The binder covered an acidic stretch of loops and short helices on a Streptomyces acyl carrier protein, a surface where carboxylates lay among leucines and exposed backbone.

The target sequence was: MAASETATLLDEERLRIKELVCGILELNAADVTDDSLFQAELGADSLSLLEVQAVLEQEYNVSLEDLELSDMTNLAALYAAVAGARGPAE

The starting antibody Fv was: VH: QVQLQQSGAELVKPGASVKLSCKASGYTITSHQMNWVRQRPEQGLEWIGWISIRIGKIQYNEKFKGKATLTTDTSSSTAYMQLSRLTSEDSAVYFCARVDDQNILAYWGQGTLVTVSA VL: DIVMTQSPATLSVTPGDRVSLSCRASQSIKKYLHWYQQKSHESPRLLIKYASTLMSGIPSRFSGSGSGSDFTLSINSVEPEDVGVYYCQNILELPLTFGAGTKLELK

Modelled complex:
């Protein structure tokens, strides 16, 4: 089962993360899939990815300190990181 | 079927500029990012950059900033790369290449030879 | 920039040989590597995506393996038409860097 960690996030939580990310990266949500590579395919830079990390930490009250920029590959990775940092779905 | 037809060979003098074209058929040029790759003799492949009208972005390899300028003319379904301030180090074959729906460089033009000669 | 190092630079083979071509990244690129084949006077042709997934229409004698920083392209029984230059490419981060290539030639 791909994205088994995403099973701990509600659909509305994944949509909210996508909304926050697309807002920061200045992208339309329709142009982004869960597998779209932020840097190579979508042109995200390091500063934008750091901002994404900070916003997600604040929005979900989690620490993503162990998430390196190179691990912020796509939305699926972010869903898994947020879910993992929160623990079991609430 | 996706096809990329590149403009013909160029022979230019140092200091000049050249504008290479890549005409796309079989798809809407705005729907997929277009990449440009340089191949100098015996030096392999170098990624120059990509342009995506769909997401409104252009990305350059830092090595080619100020050298290459990427544009697209949607009415003619043609992507362009302008190379400026040419030197002998710019003599190469230049490819355009389009990603497929999985963002993988699956479609390549035939290449355009640029020769910079004093 | 991620540096891609390919070895050997040239590999001389006899048809039927099993060969392996090495590609090393200067830092982990996970599975985000492509392999290309370029025959003389042709455009590059994508062989393998994401380190190990063979593209449609590519002969099954080609395979790819590796993850992180060490990758291998294998040809389990070389054919004369496999002559050409093989490139690996980082696709994780910009710039999308290529290795210098391995030239496969007949003995």
């Amino acid at each position: 089962m791909a994205a088994s960690e995403t099973a701990t996030l509600l659909d509305e939580e994944r949509l909210r993360i996508k909304e926050l990310v697309c807002g920061i990266l200045e992208l339309n949500a329709a142009d982004v899939t869960d597998d779209s590579l932020f840097q190579a395919e979508l042109g995200a830079d390091s500063l934008s990815l750091l901002e994404v990390q900070a916003v997600l930490e604040q929005e979900y009250n989690v620490s993503l300190e162990d998430l390196e920029l190179s691990d912020m590959t796509n939305l699926a990775a972010l869903y898994a990181a947020v879910a993992g940092a929160r623990g079991p779905a609430e | 079927q996706v096809q990329l037809q590149q403009s013909g060979a160029e022979l230019v003098k140092p200091g000049a500029s050249v504008k290479l074209s890549c005409k796309a058929s079989g798809y809407t040029i705005t729907s997929h990012q277009m990449n440009w790759v340089r191949q100098r003799p015996e030096q392999g492949l170098e990624w120059i950059g990509w342009i995506s009208i769909r997401i409104g972005k252009i990305q350059y390899n830092e090595k080619f900033k100020g050298k290459a300028t990427l544009t697209t003319d949607t009415s003619s379904s043609t992507a362009y790369m302008q190379l400026s301030r040419l030197t002998s180090e710019d003599s190469a074959v230049y490819f355009c290449a389009r990603v497929d729906d999985q963002n993988i460089l699956a479609y390549w033009g035939q290449g355009t030879l640029v020769t910079v000669s004093a | 920039d991620i540096v891609m190092t390919q070895s050997p630079a040239t590999l001389s083979v006899t048809p039927g040989d099993r060969v392996s071509l090495s590609c090393r990244a200067s830092q982990s690129i996970k599975k985000y590597l492509h392999w290309y084949q370029q025959k003389s006077h042709e455009s590059p042709r994508l062989l393998i995506k994401y380190a190990s997934t063979l593209m449609s229409g590519i002969p099954s004698r080609f395979s790819g393996s590796g993850s992180g920083s060490d990758f291998t392209l294998s040809i389990n029984s070389v054919e004369p038409e496999d002559v050409g230059v093989y490139y690996c490419q980082n696709i994780l981060e910009l710039p999308l860097t290529f290795g210098a290539g391995t030239k496969l030639e007949l003995k």

Every structure and binding outcome here was computed, and none was tested by experiment. Numbering runs sequentially along each chain rather than by an antibody scheme, and residues without a heavy-chain or light-chain label belong to the target.

At the start, heavy-chain W50 in CDR-H2 lay against E41, L42 and G43 and hydrogen-bonded to the A40 backbone, while heavy-chain R54 paired with D31. Light-chain Y32 in CDR-L1 rested on L37 and T73, and CDR-L3 covered Q39 and A40.

In the first trial, introducing heavy-chain G56S with light-chain K30Q and E93I was predicted to raise binding. The CDR-L1 lysine had formed a salt bridge with D71; glutamine instead hydrogen-bonded to T73 and the S70 backbone. In CDR-L3, isoleucine settled against Q39 and S70, which glutamate had only grazed, and light-chain L96 gained contact with A40. The serine made no steady contact. Closer packing and less negative charge beside an acidic target may both have helped. This became the working design.

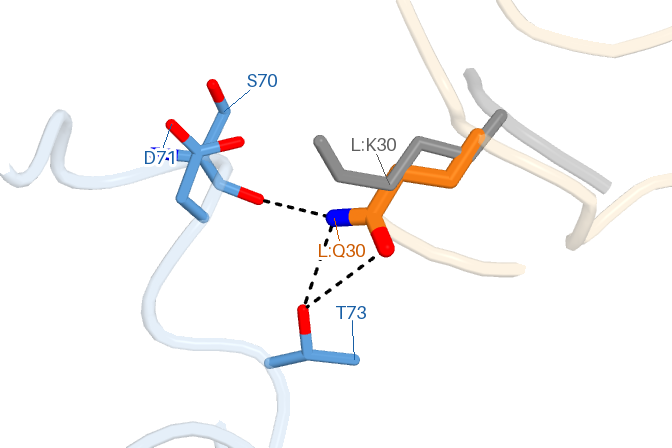
Light-chain K30Q is shown near S70, D71 and T73, with the old side chain gray, the new one orange and the target residues blue. Each close-up shows one of several predicted models, with close polar atoms joined by dashes; the text counts only contacts that most of the models share.

Our model suggested that heavy-chain K57R and I104A enhanced recognition of the target. The CDR-H2 lysine had hydrogen-bonded to the L42 backbone. Arginine kept that bond, reached the backbones of L25 and E26, and lay against L27. Its broad guanidinium group can donate to several carbonyls at once, making it the likelier contributor, since heavy-chain position 104 had no steady contact before or after. Both mutations were carried forward.

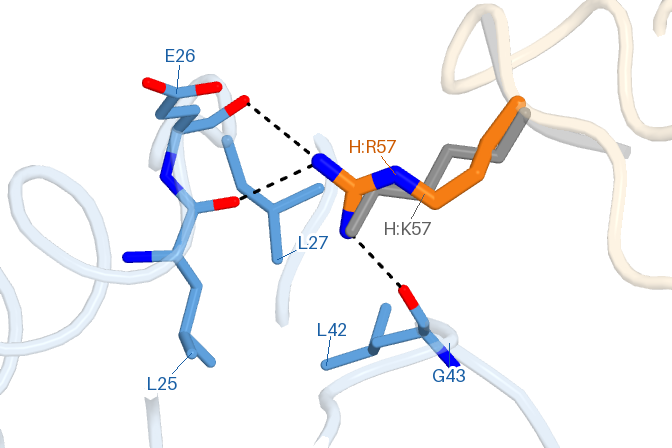
Heavy-chain K57R is shown with L25, E26, L27 and L42.

For the binder carrying heavy-chain Q33I with light-chain Y32F and I93Y, predicted association was strongly disfavored relative to the working design. Phenylalanine, lacking the tyrosine hydroxyl, kept L37 but lost T73. The new CDR-L3 tyrosine bonded to the S70 backbone as light-chain Q30 let go of it. The isoleucine only brushed E41, and CDR-H2 lost contacts with L42 and G43, suggesting a disturbance across both chains.

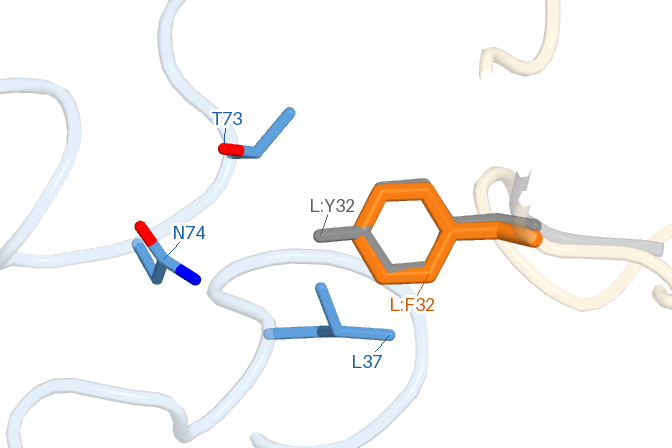
Light-chain Y32F is shown with L37, T73 and N74.

Following heavy-chain R54N and Q59N with light-chain I93N and L94Q, the binder was expected to bind far less tightly. The short asparagines gave up bonds to D31, E41 and G43 and packing against S70. Glutamine bonded to the Q39 backbone but did not replace leucine's packing on Q39 and G43. With so much lost together, no single mutation could be blamed.

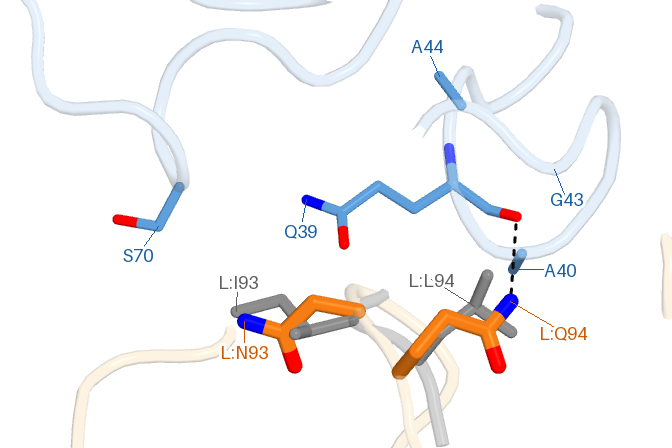
Light-chain L94Q and I93N are shown with Q39, G43 and S70.

With light-chain I93V and L96Y, the modelled grip on the target loosened. Valine touched Q39 in place of S70, while tyrosine kept leucine's contact with A40 and added a bond to its backbone. Elsewhere, however, polar links to E41, G43 and T73 disappeared. Accommodating the pair apparently cost more than the new bond returned.

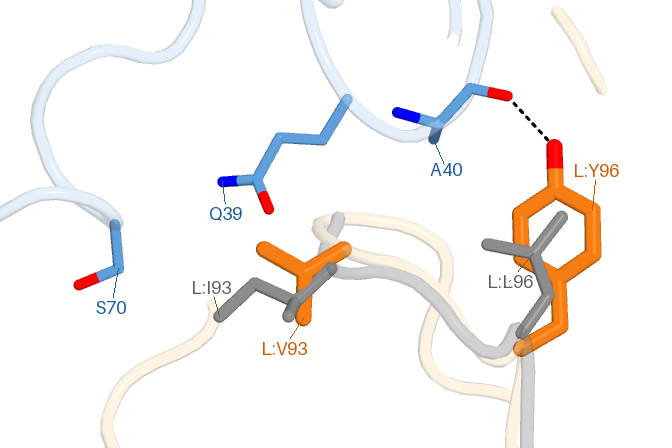
Light-chain I93V and L96Y are shown with Q39, A40 and S70.

Introducing light-chain Y32F, L92R, I93L and L96S was predicted to lower binding sharply. Arginine traded leucine's contact with T73 for a salt bridge with D71 and a bond to the S70 backbone. But light-chain Q30 lost its hydrogen bonds, the new leucine fell away from S70, and serine no longer reached A40. A complementary charge seemed unable to offset those losses.

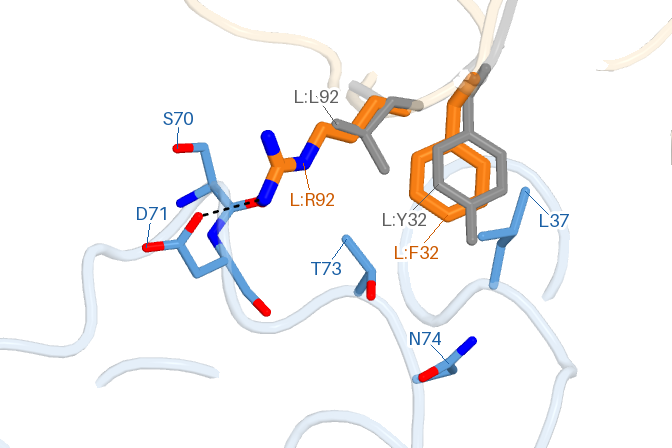
Light-chain L92R and Y32F are shown with L37, S70, D71 and T73.

Our model suggested that heavy-chain Q59N, Q102R and N103T with light-chain I91V improved recognition. In CDR-H3, heavy-chain Q102 had made no steady contact. Arginine there lay along D35 and E41, bonding to the D35 backbone and forming a salt bridge with E41, which heavy-chain R54 relinquished. Threonine kept packing on E41 without the former hydrogen bond, the new asparagine only grazed G43, and valine stayed marginal. The arginine, well suited to this acidic patch, was the plausible source of the gain, though it was not tested alone. All four mutations entered the working design.

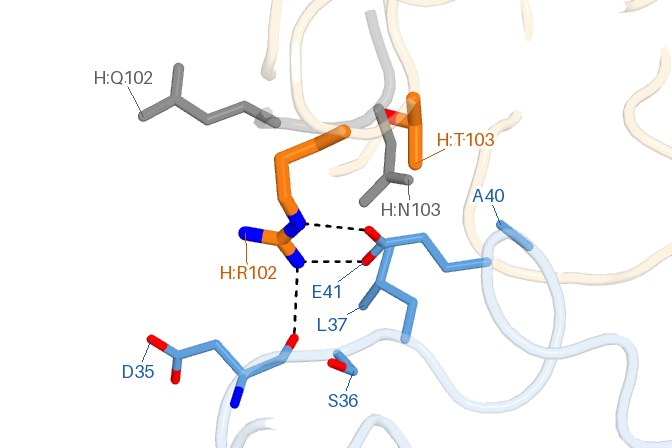
Heavy-chain N103T and Q102R are shown with D35, L37 and E41.

For the binder carrying heavy-chain R54N, R102N and T103F with light-chain L96F, computed association was disfavored relative to the working design. Replacing the arginines removed the salt bridges to D31 and E41 and the bonds to the D31 and D35 backbones. The phenylalanines lay against E41, Q39 and A40, but their extra surface apparently could not compensate.

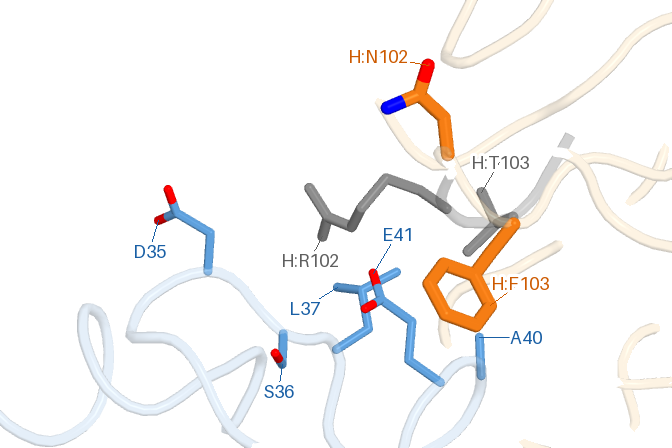
Heavy-chain R102N and T103F are shown with D35, A40 and E41.

With heavy-chain T30S, Q33A and N59Q, the predicted grip neither tightened nor loosened appreciably. The restored glutamine regained its bond to the G43 backbone, while alanine in CDR-H1 surrendered a bond to the A40 backbone. Serine, like threonine before it, had no steady contact. The changes may have cancelled, or each may have mattered little. The working design stayed as it was.

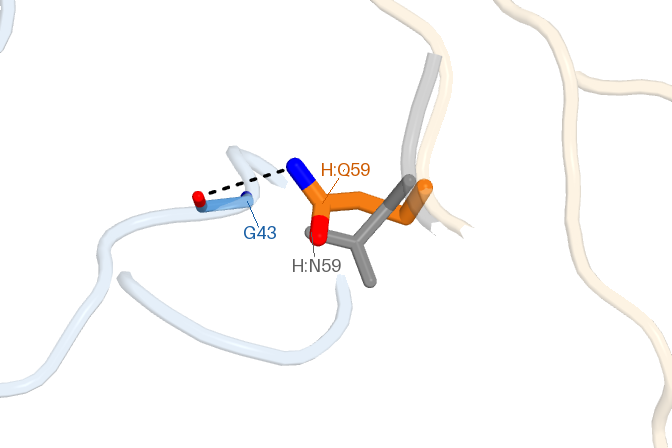
Heavy-chain N59Q is shown beside G43.

Following heavy-chain W50H and R54E with light-chain L94H, the binder was expected to bind less tightly. The smaller ring in CDR-H2 lost tryptophan's bond to A40 and its broad packing from E41 to G43. Glutamate put a negative charge beside D31, where a salt bridge had been. The light-chain histidine preserved leucine's contacts and added a bond to the Q39 backbone, so the heavy-chain mutations were the likelier causes.

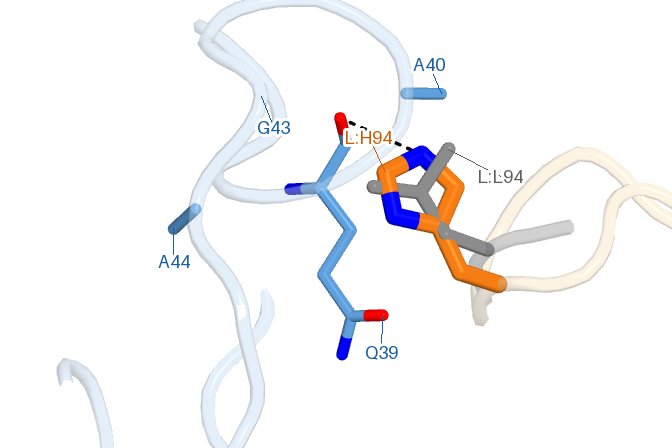
Light-chain L94H is shown with Q39, A40 and G43.

Introducing light-chain S28V, Y32V, V91W and L92N was predicted to weaken binding greatly. Tryptophan gained packing on A40 and asparagine bonded to the S70 backbone, both from positions that had only skimmed the target, while light-chain position 28 stayed peripheral. But valine in place of tyrosine no longer reached T73, and light-chain Q30 lost its bond there too. Uncovering T73 may have outweighed the gains.

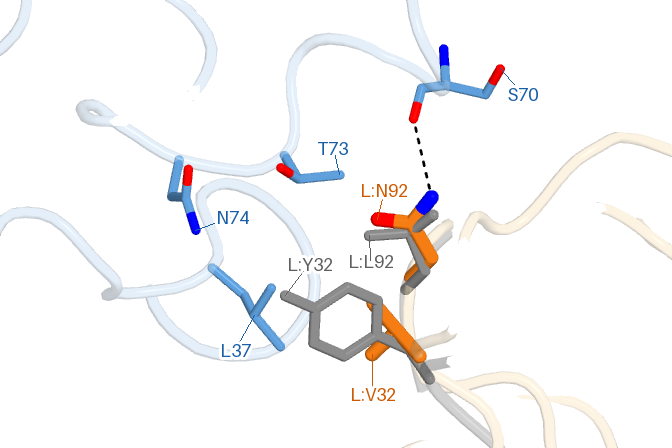
Light-chain L92N and Y32V are shown with L37, S70 and T73.

Our model suggested that heavy-chain Q33I with light-chain Y32V and I93N hindered recognition. Isoleucine exchanged a bond to the A40 backbone for packing on E41, and asparagine engaged Q39 instead of S70. Valine scarcely reached L37, where the aromatic ring had spanned L37 and T73, and light-chain Q30 lost its S70 bond. Again, a poorer fit around S70 and T73 was a plausible explanation.

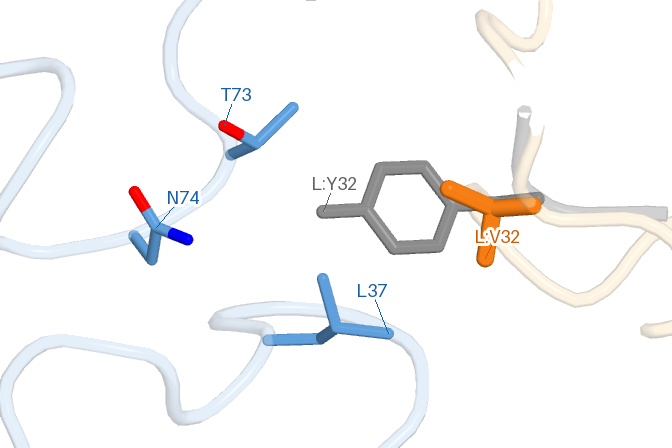
Light-chain Y32V is shown with L37, T73 and N74.

For the binder carrying heavy-chain R102H with light-chain S28L and L94S, predicted association was about on par with the working design. Histidine lost the salt bridge and the D35 contacts but hydrogen-bonded to E41. Serine shed leucine's packing while keeping the main-chain bond to Q39, and the new leucine only brushed S70. The contacts did not readily explain why these losses cost so little. The mutations were not kept.

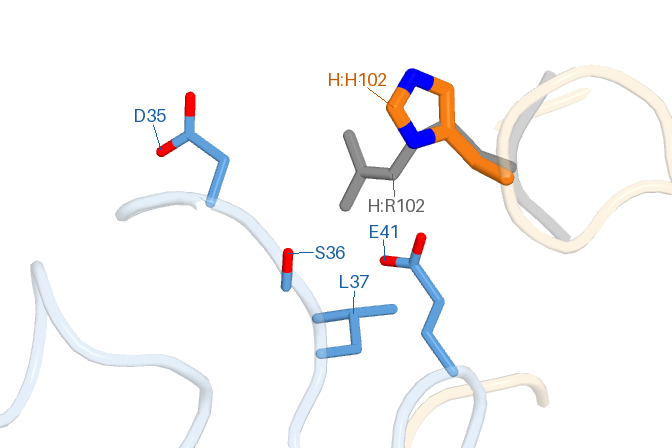
Heavy-chain R102H is shown with D35, S36 and E41.

Following heavy-chain R54Y with light-chain Q30L, Y32W and L94D, the binder was expected to bind much less tightly. The variant could not be placed reliably on the target, so its contacts were unknown. On chemistry alone, leucine could not reproduce glutamine's side-chain hydrogen bonds, and removing an arginine while adding an aspartate may have suited the acidic surface poorly.

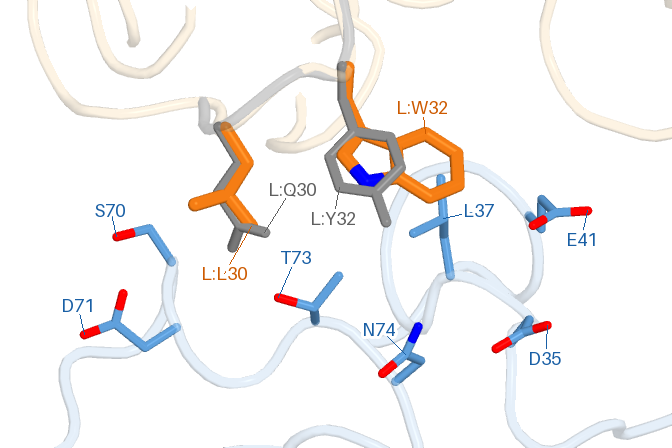
Light-chain Y32W and Q30L are shown near L37, S70 and T73, with the variant laid onto the earlier design's pose.

With light-chain Y32F, L92S, L94I and L96I, the modelled grip loosened markedly. Phenylalanine still covered L37 and T73, yet light-chain Q30 lost its bonds to S70 and T73. Serine remained marginal, light-chain I94 kept Q39 but lost G43, and light-chain I96 left A40. Isoleucine branches closer to the backbone than leucine, so even these conservative swaps may have altered the fit.

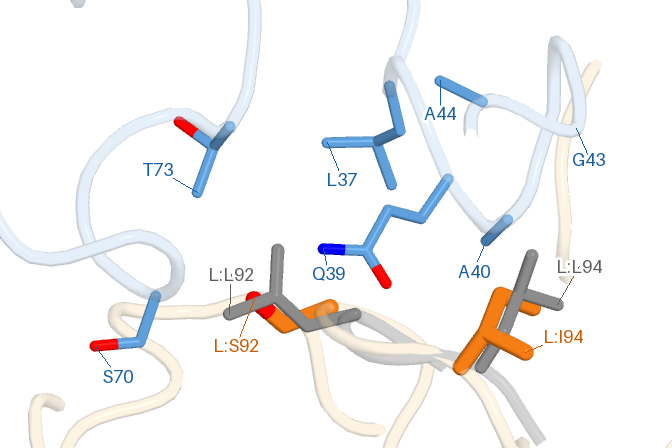
Light-chain L94I and L92S are shown with Q39, G43, S70 and T73.

Introducing heavy-chain R54L with light-chain S28E was predicted to leave binding essentially intact. Leucine gave up the salt bridge and backbone bond to D31, while glutamate, like serine, only grazed S70. The D31 pairing therefore looked dispensable, and earlier setbacks involving heavy-chain R54 may have owed more to the accompanying mutations or the particular replacement. This pair was not adopted.

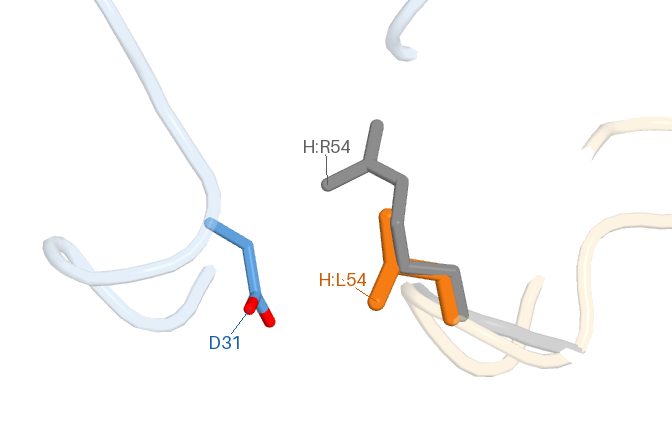
Heavy-chain R54L is shown beside D31.

The best design overall came from the seventh trial. It carried heavy-chain G56S, K57R, Q59N, Q102R, N103T and I104A with light-chain K30Q, I91V and E93I. Its interface was confidently modelled, and it was predicted to bind far better than the start.

Its sequence was: VH: QVQLQQSGAELVKPGASVKLSCKASGYTITSHQMNWVRQRPEQGLEWIGWISIRISRINYNEKFKGKATLTTDTSSSTAYMQLSRLTSEDSAVYFCARVDDRTALAYWGQGTLVTVSA VL: DIVMTQSPATLSVTPGDRVSLSCRASQSIQKYLHWYQQKSHESPRLLIKYASTLMSGIPSRFSGSGSGSDFTLSINSVEPEDVGVYYCQNVLILPLTFGAGTKLELK

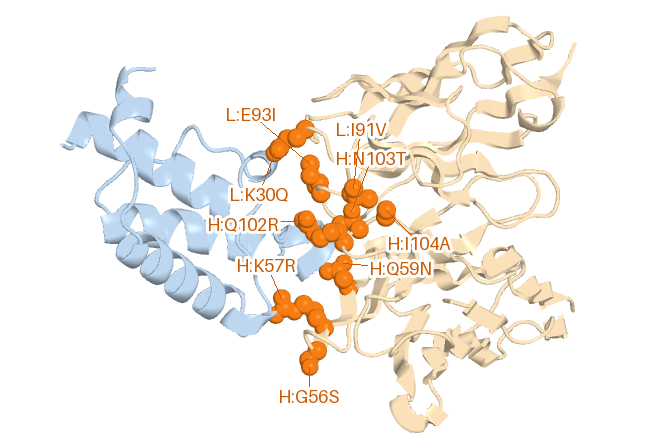
The whole final complex is shown with the target pale blue, the binder pale orange and the side chains that differ from the start as orange spheres.

So what did this target want? Because mutations always came in groups, each preference remains an inference. In the heavy chain, the predictions favored a broad aromatic W50 over E41 to G43, an arginine at 57 donating to exposed backbone, and a donor at 102 able to reach E41, either arginine or histidine. Heavy-chain positions 33, 54 and 59 allowed some latitude.

In the light chain, they favored glutamine at 30 bonding to S70 and T73, tyrosine at 32 across L37 and T73, isoleucine at 93 against S70, a main-chain bond from 94 to Q39, and leucine at 96 against A40. Every variant that replaced light-chain Y32, I93 or L96 fared worse. The predictions also argued against shrinking heavy-chain W50, placing an acid beside D31, or gaining a new contact at the expense of the light-chain Q30 hydrogen bonds.